Q: What surface of the target does the binder cover?

A: The target is a bacterial triosephosphate isomerase. The site is a patch of loops and neighboring helices, mixing exposed backbone with hydrophobic and charged side chains. All structures here are predicted, and the binding outcomes come from scoring their interfaces rather than from measurement.

Q: The target sequence is: MARKPLMAGNWKMNKLPSEAADFFPEFLELSKWQKEQVDVVFAVPATHLDRLLDIGEESGISFAPQNVHWESAGAFTGEISIPMIQDLGLNYALVGHSERRQYFAETDETVANKVGTLLSAKMTPIICVGETQVERESDKTVEVITRQIKSFASKLTGGDFVVAYEPVWAIGTGLTASQEQAQDVHALIRRLLKEEIGEQADTVRILYGGSAKPANISGLLAQDDIDGALVGGASLKPADFAAMVQAAMK

The starting design, a 63-residue minibinder, is: MEGLTKEELEIIYNAAYEGAKEAQEFYDKHITPEDKEMAELVQEIMNLLTDITFEAAREMRKQ

Predicted complex (target, then binder):
């Protein structure tokens, strides 16, 4: 069964709200994107979401928060609830991004809470997993990925979700997984998912979230278990991301 | 890398690690999608330096 590719751009903490819309005319022109062939999602700062809704409606691009809180309301100053995102008509949300795990106290438990609440709300989490450099150097990749997948596995009750593998050692370092190295971990993730949710695992899109660029994206996408990418820096440049989306079509 | 001292492995590790970072910086600053041959070369260099970095780290851990 062929899985539909998903190309996700994670803007992280970049671009002013007033600059956000300027990206999309050039991106759309250069990519020649055919929405029936590839899903396109942009995870943008919360301040950008509302002003991009018209572009999403007109083009078919999905927009997503880079984080949500699992409580529906309350004394959580600064957080963004799932009902707030649903009121905007959005479907995707990033969960457990490595930078949140590293800098903002994201844990396996908080990831599981967010995943469970998003799936109960019929939204589609993009769930990030991945080992750090120390963990990879210590040959703990399998152990870490297994722990992370199992930490939210009980929340996966037939809902729609996406997994992103982030080799954290490759983010911003110049260290780069080969397509074979990435495929090995993507296959592990699919096997772990199959153990938890059975044949539904064959339909789950697993994105590569390391250093994906125009130069390497075609080789990554050719792998059996790499169904797209979660792209950082290249997603900020319309020409680069357009080339990557174009590589995912056909 | 078998047979190298821990100090020699540290030199190799640091050179490969810093080289990968420099290659990434070059890519970000100078490479466009139209520069296919150069982009592929720099990507291959980063892949090689990655392998060297992890092999040196693994070998140091054995000692």
């Amino acid at each position: 069964m062929a899985r539909k590719p998903l190309m996700a751009g994670n803007w992280k903490m970049n671009k002013l709200p007033s600059e956000a819309a300027d990206f999309f005319p050039e991106f759309l022109e250069l990519s020649k994107w055919q929405k029936e062939q590839v899903d396109v999602v942009f995870a943008v700062p919360a301040t950008h979401l509302d002003r991009l809704l018209d572009i999403g409606e007109e083009s078919g691009i999905s927009f997503a928060p880079q984080n949500v809180h699992w409580e529906s309301a309350g004394a959580f100053t600064g957080e963004i609830s799932i009902p707030m995102i649903q009121d905007l008509g959005l479907n995707y949300a990033l969960v457990g991004h490595s930078e949140r795990r590293q800098y903002f106290a994201e844990t396996d438990e908080t990831v599981a809470n967010k995943v469970g609440t998003l799936l109960s709300a019929k939204m589609t989490p993009i769930i990030c997993v991945g080992e750090t450099q120390v963990e990879r150097e210590s040959d703990k990749t399998v152990e870490v990925i297994t722990r992370q997948i199992k930490s939210f596995a009980s929340k996966l009750t037939g809902g729609d979700f996406v997994v992103a593998y982030e080799p954290v050692w490759a983010i911003g370092t110049g260290l780069t997984a080969s397509q074979e190295q990435a495929q090995d971990v993507h296959a592990l993730i699919r096997r772990l998912l199959k153990e938890e949710i059975g044949e539904q695992a064959d339909t789950v899109r697993i994105l590569y979230g390391g250093s994906a660029k125009p130069a390497n994206i075609s080789g990554l996408l050719a792998q059996d278990d790499i169904d797209g990418a979660l792209v950082g820096g290249a997603s900020l440049k319309p020409a680069d991301f357009a080339a990557m989306v174009q590589a995912a079509m056909k | 890398m078998e047979g190298l001292t821990k100090e020699e492995l540290e030199i190799i590790y640091n050179a490969a690690y810093e080289g990968a970072k420099e290659a990434q910086e070059f890519y970000d600053k100078h490479i466009t999608p139209e520069d296919k041959e150069m982009a592929e070369l720099v990507q291959e260099i980063m892949n090689l330096l990655t392998d060297i970095t992890f092999e040196a780290a693994r070998e140091m851990r054995k000692q």

What does Q43→D + M46→Q do in the binder's second helix?

A: The starting design has no reliable placement, so the old contacts are unknown. The variant is superior by the score and becomes the reference, the design that replacements are made on and compared with. Binder Q46 hydrogen-bonds to the backbone of target G174 and rests against T176, while binder D43 grazes target T176 and N216. The hydrogen bond may help seat the helix, though neither replacement is isolated.

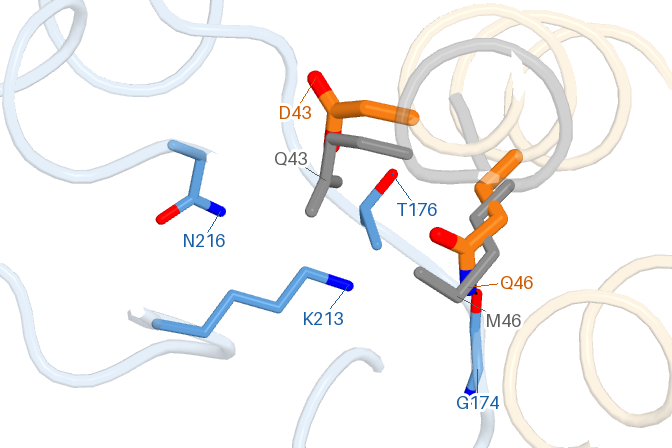
Binder Q43→D + M46→Q near target G174, T176, K213 and N216, with old side chains gray, new ones orange and target residues blue. Dashes in these pictures mark polar contacts in a single prediction; the text goes by what most predictions agree on, which may be fewer bonds.

Q: What about T50→L + F54→L on the same helix?

A: T50 lies against target W169 and L175 and hydrogen-bonds to the T176 backbone; binder F54 contacts target R136, E137 and W169. Predicted binding is greatly reduced, with no dependable docking. Leucine offers neither a hydroxyl nor an aromatic ring, and either loss could matter.

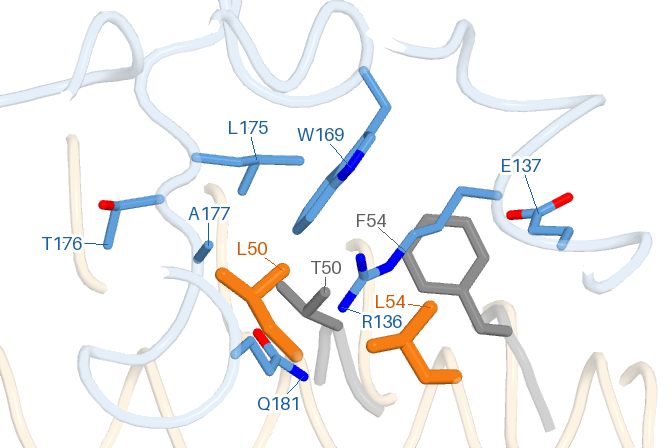
T50→L + F54→L beside target R136, E137, W169, L175 and T176.

Q: And K21→E + R58→V, one on each helix?

A: K21 skims target T173 and G174, and binder R58 skims target E137 and D139. This variant is inferior by the score. E21 keeps its light contacts, V58 reaches only target E137, and binder Q24 loses its hydrogen bond to target K213. Removing a positive charge near two acidic residues may contribute.

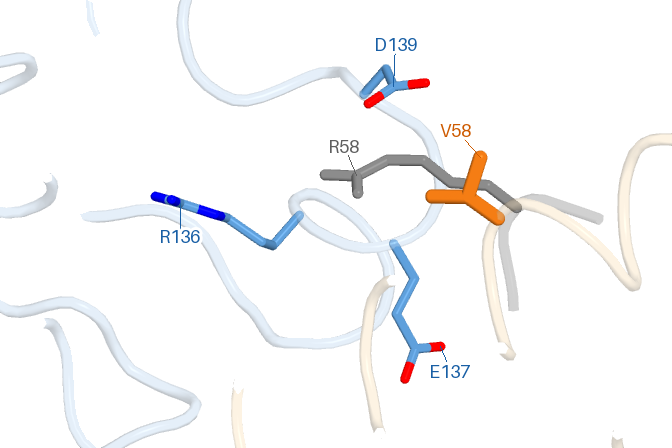
R58→V beside target R136, E137 and D139.

Q: How does Y13→T + A57→K fare?

A: Both original residues lean on target E137, and Y13 also hydrogen-bonds to it and to target Q133. Predicted binding is reduced, and the placement becomes uncertain. Threonine probably cannot match tyrosine's reach, while lysine may crowd the site despite its complementary charge.

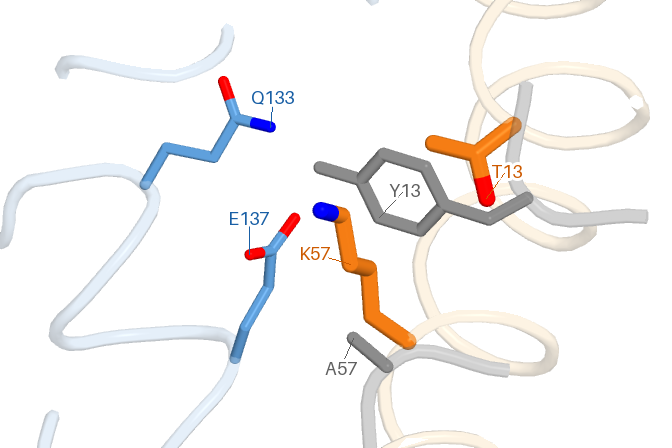
Y13→T + A57→K beside target Q133 and E137.

Q: What does T53→V do alone?

A: T53, in the second helix, only brushes target L175. Predicted binding is improved, making this the reference. V53 lightly contacts target Q133, E137 and L175. Exchanging a hydroxyl for a methyl plausibly suits the neighboring leucine without adding much bulk.

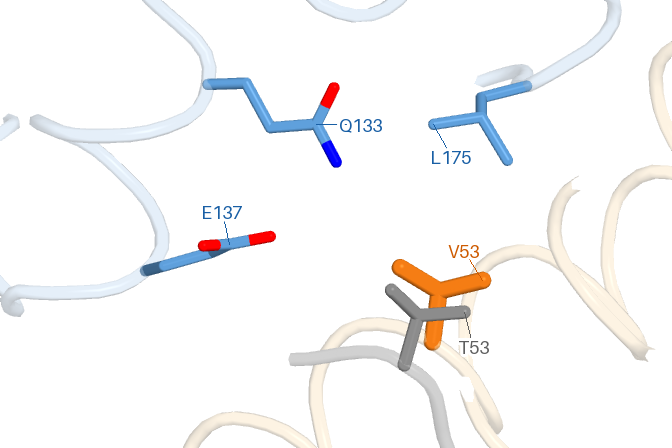
T53→V beside target Q133, E137 and L175.

Q: What happens with N47→G + F54→Y?

A: N47 hydrogen-bonds to the target's T176 backbone and meets S178; binder F54 sits against target R136, E137 and W169. By the score the variant is far inferior, and its position is unresolved. Glycine removes a bonding side chain and may loosen the helix, while tyrosine's hydroxyl may not fit.

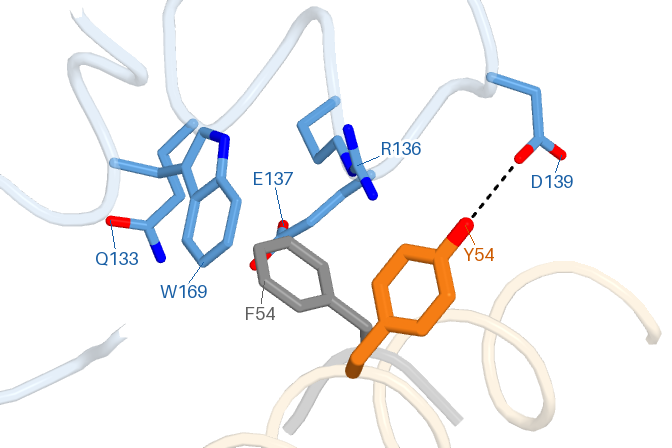
F54→Y beside target R136, E137 and W169.

Q: And T50→M by itself?

A: T50 nestles among target W169, L175 and T176, bonding to the T176 backbone. Predicted binding is sharply reduced, leaving no credible arrangement. The position seems to need a compact side chain with a hydroxyl, and methionine offers neither feature.

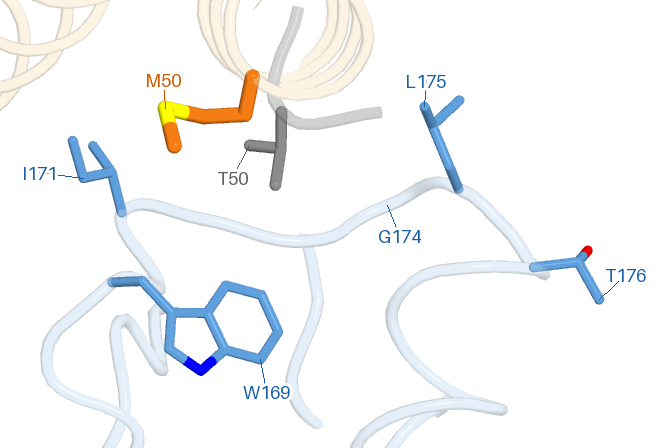
T50→M beside target W169, L175 and T176.

Q: What comes of A20→L + E40→V?

A: A20, in the first helix, fits against target G174 and L175; binder E40 grazes target A215. The pair is far inferior by the score and cannot be placed reliably. Leucine may be too large for such a close approach, although valine's weak helix preference could also contribute.

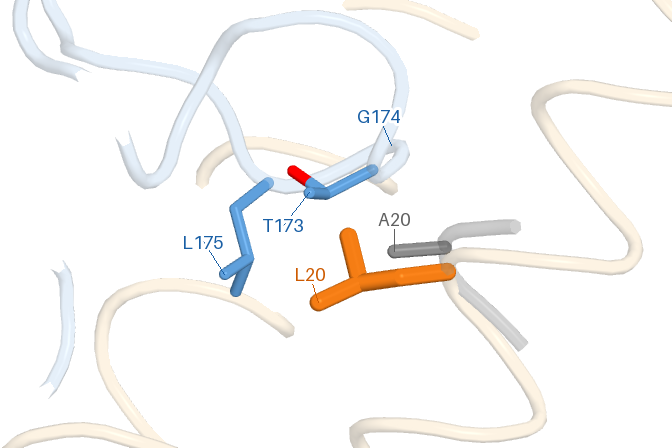
A20→L beside target T173, G174 and L175.

Q: How about P33→N + D43→N?

A: P33, in the binder's loop, rests on target D240 and A243, while binder D43 lightly meets target T176, K213 and N216. Predicted binding is essentially unchanged, so the reference stays. N33 contacts target P214 and hydrogen-bonds to D240, perhaps trading one interaction for another. Binder N43 keeps the same faint contacts.

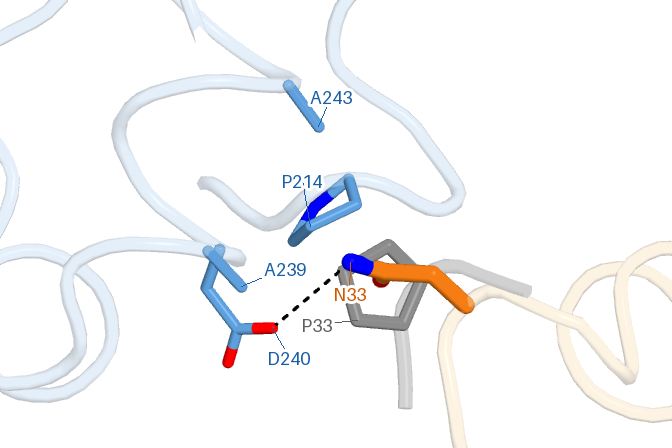
P33→N beside target P214, D240 and A243.

Q: What does N47→L + V53→M give?

A: N47 bonds to the target's T176 backbone and touches S178; binder V53 skims target Q133, E137 and L175. The variant is about level by the score and is not kept. L47 lies against target T176 and S178, and M53 against target L175. Binder Q46 shifts its packing from target T176 to G174, and binder D51 loses its hydrogen bond to target Q181. Added packing may offset the lost bonds.

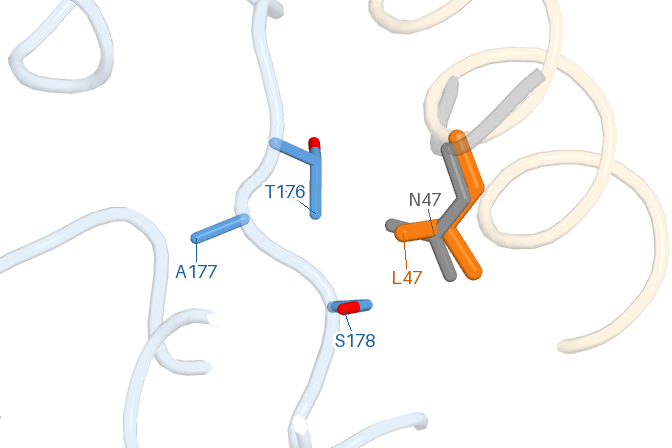
N47→L beside target T176, A177 and S178.

Q: And F54→M + A57→H?

A: F54 covers target R136, E137 and W169, and binder A57 abuts the same E137. Predicted binding is much reduced, with no trustworthy placement. Losing the flat ring or crowding alanine's space could each explain it.

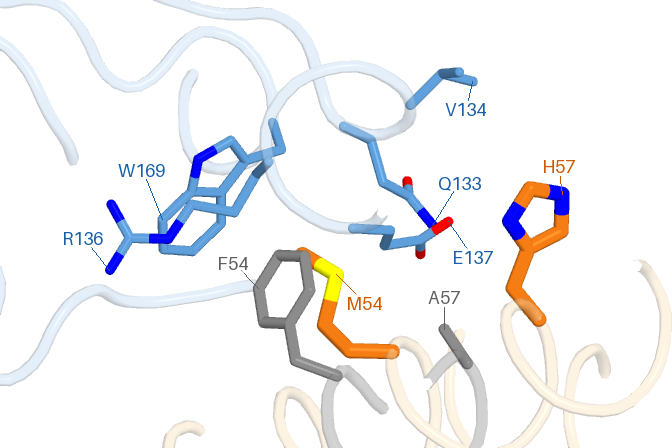
F54→M + A57→H beside target R136, E137 and W169.

Q: Where does Y17→F + E40→M rank?

A: Y17, in the first helix, leans on target L175, and binder E40 brushes target A215. The score is about the same, and the reference stands. F17 contacts target Q133 and L175, while M40 still only brushes A215. Neither the hydroxyl nor the acid appears essential.

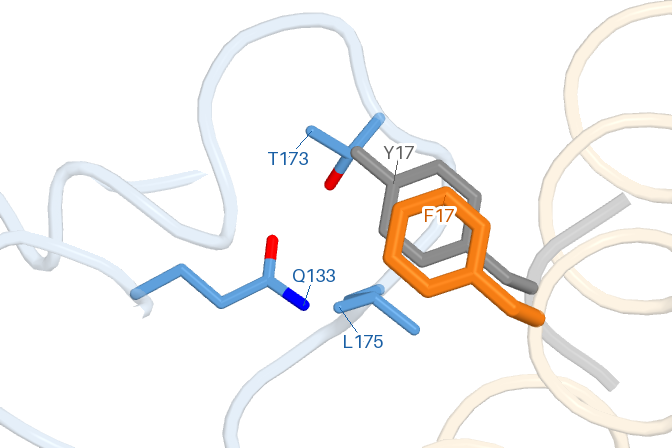
Y17→F beside target Q133, T173 and L175.

Q: What about P33→N + Q46→D?

A: P33 meets target D240 and A243. Binder Q46 hydrogen-bonds to target K213 and the G174 backbone, and rests on T176. This variant is far inferior by the score, with no settled position. Since P33→N is tolerated in another pairing, suspicion falls on aspartate, which is shorter than glutamine and lacks its hydrogen-bond donor.

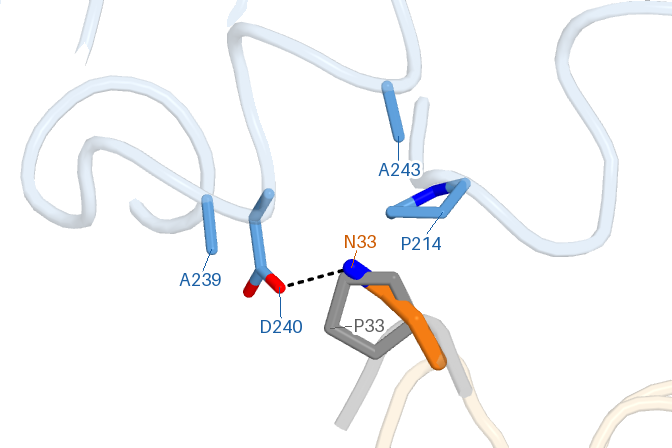
P33→N near target P214, A239, D240 and A243.

Q: How does Y17→K + A39→G compare?

A: Y17 lies against target L175, and binder A39, in the second helix, grazes target A215. Predicted binding is greatly improved, and this becomes the reference. K17 only skims target Q133 and T173, and G39 target A215, which explains little. Elsewhere, binder Y27 gains a hydrogen bond to the target's A215 backbone, and binder D43 closes on target K213 to form a salt bridge. The binder may settle differently, but neither replacement can take sole credit.

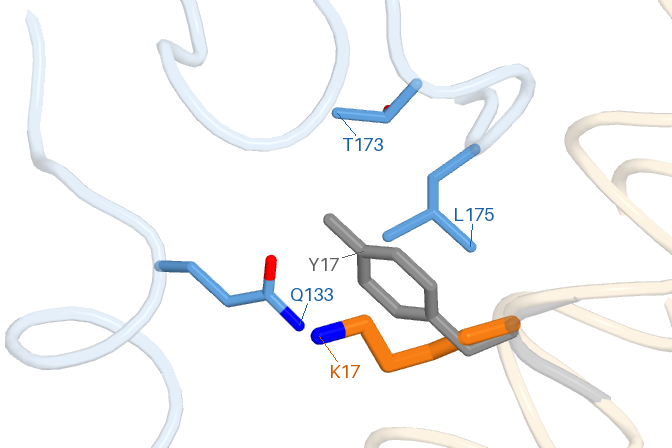
Y17→K beside target Q133, T173 and L175.

Q: What does F54→R do alone?

A: F54 still sits against target R136, E137 and W169. The result is far inferior by the score. R54 brings a positive charge close to target R136, and binder D43, N47 and T50 each lose some packing. Repulsion and loss of the ring probably disturb the helix along its length.

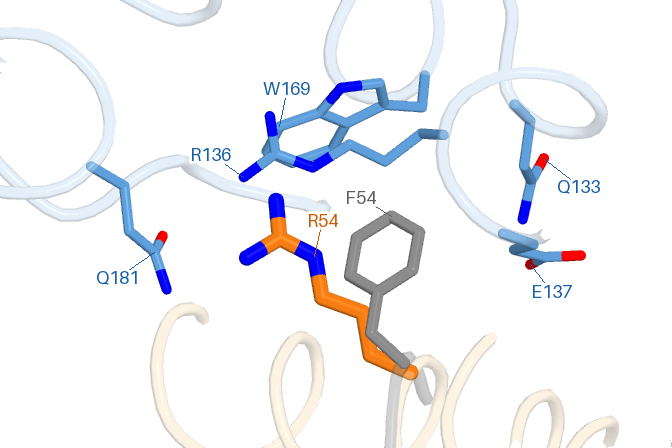
F54→R beside target R136, E137 and W169.

Q: And D43→S?

A: D43 now presses against target K213 and N216, with a salt bridge to the former and a hydrogen bond to the latter. Predicted binding is reduced. S43 makes only glancing contacts, and binder N47 loses a hydrogen bond to the target's T176 backbone. Serine seems too short, and lacks the charge, to hold this spot.

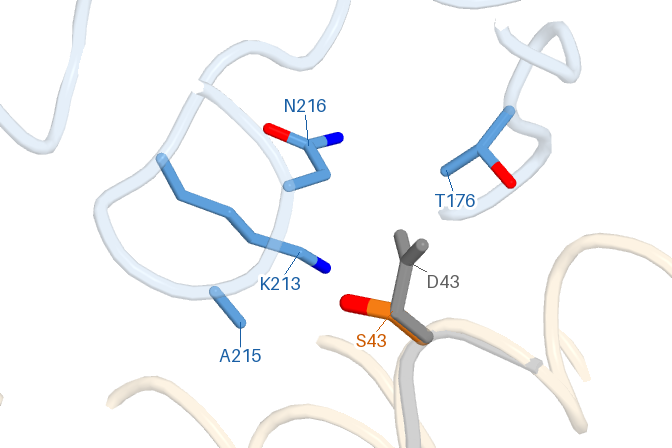
D43→S beside target T176, K213, A215 and N216.

Q: What happens with D43→E + Q46→S?

A: D43 engages target K213 and N216, while binder Q46 links target G174, T176 and K213. By the score, the variant is inferior. E43 keeps the salt bridge and hydrogen-bonds to target T176 and N216, and binder V53 gains packing against target L175. However, S46 hardly reaches target G174 and T176, so losing glutamine's bonds is the likelier cause.

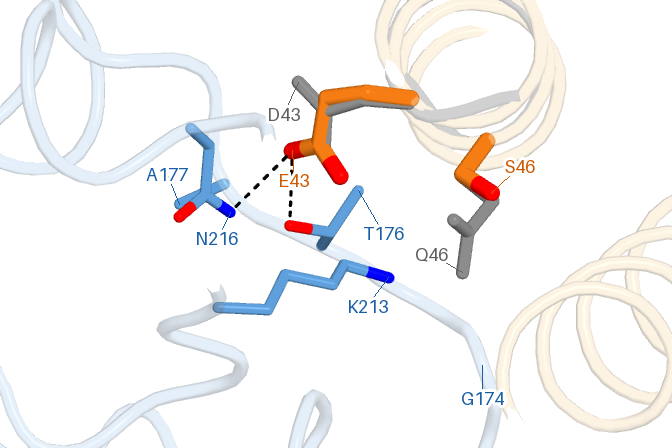
D43→E + Q46→S beside target G174, T176, K213 and N216.

Q: How about D43→V + T50→G?

A: D43 bonds to target K213 and N216; binder T50 contacts target W169, L175 and T176. Predicted binding is greatly reduced. V43 keeps the packing without the polar bonds, G50 merely brushes target L175, and binder Q46 and N47 lose contacts with target T176. Both replacements probably weaken the hold on these loops.

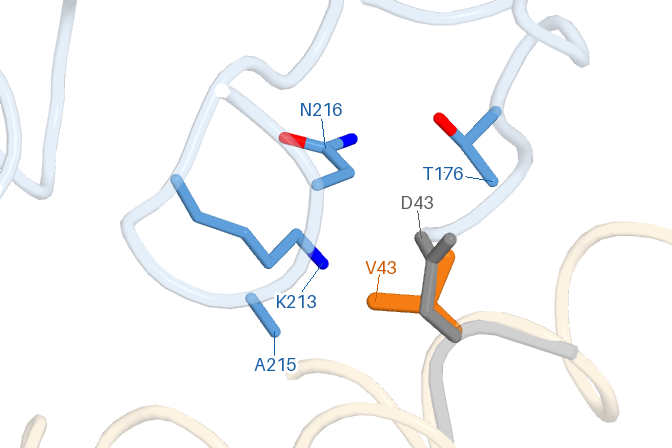
D43→V beside target T176, K213, A215 and N216.

Q: Which design ranks highest overall?

A: The one carrying Y17→K + A39→G + Q43→D + M46→Q + T53→V. It is far superior to the start by the score, and its interface is confidently predicted.

Its sequence is: MEGLTKEELEIIYNAAKEGAKEAQEFYDKHITPEDKEMGELVDEIQNLLTDIVFEAAREMRKQ

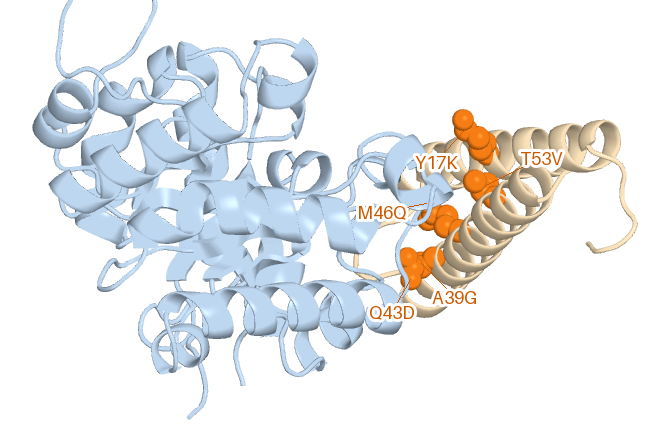
The whole complex, with the target pale blue, the binder pale orange and side chains that differ from the start as orange spheres.

Q: What does this target want from a binder?

A: The predictions favor hydrogen bonds to the target's loop backbone at G174 and T176, supplied by binder Q46, N47 and a compact T50, with a small A20 alongside. They favor phenylalanine at binder position 54 against target R136, E137 and W169, supported by binder Y13 and A57, and an acidic side chain at 43 facing target K213. Valine is preferred to threonine at binder position 53, and K17 with G39 is favored as a pair.

Binder positions 33, 40 and 47 tolerate change in some pairings. The clearest things to avoid are a long side chain at 50, positive charge at 54 and serine at 43. Paired replacements also argue, less directly, against shortening binder residues 13 or 46, enlarging 20 or 57, or substituting leucine, methionine or tyrosine at 54.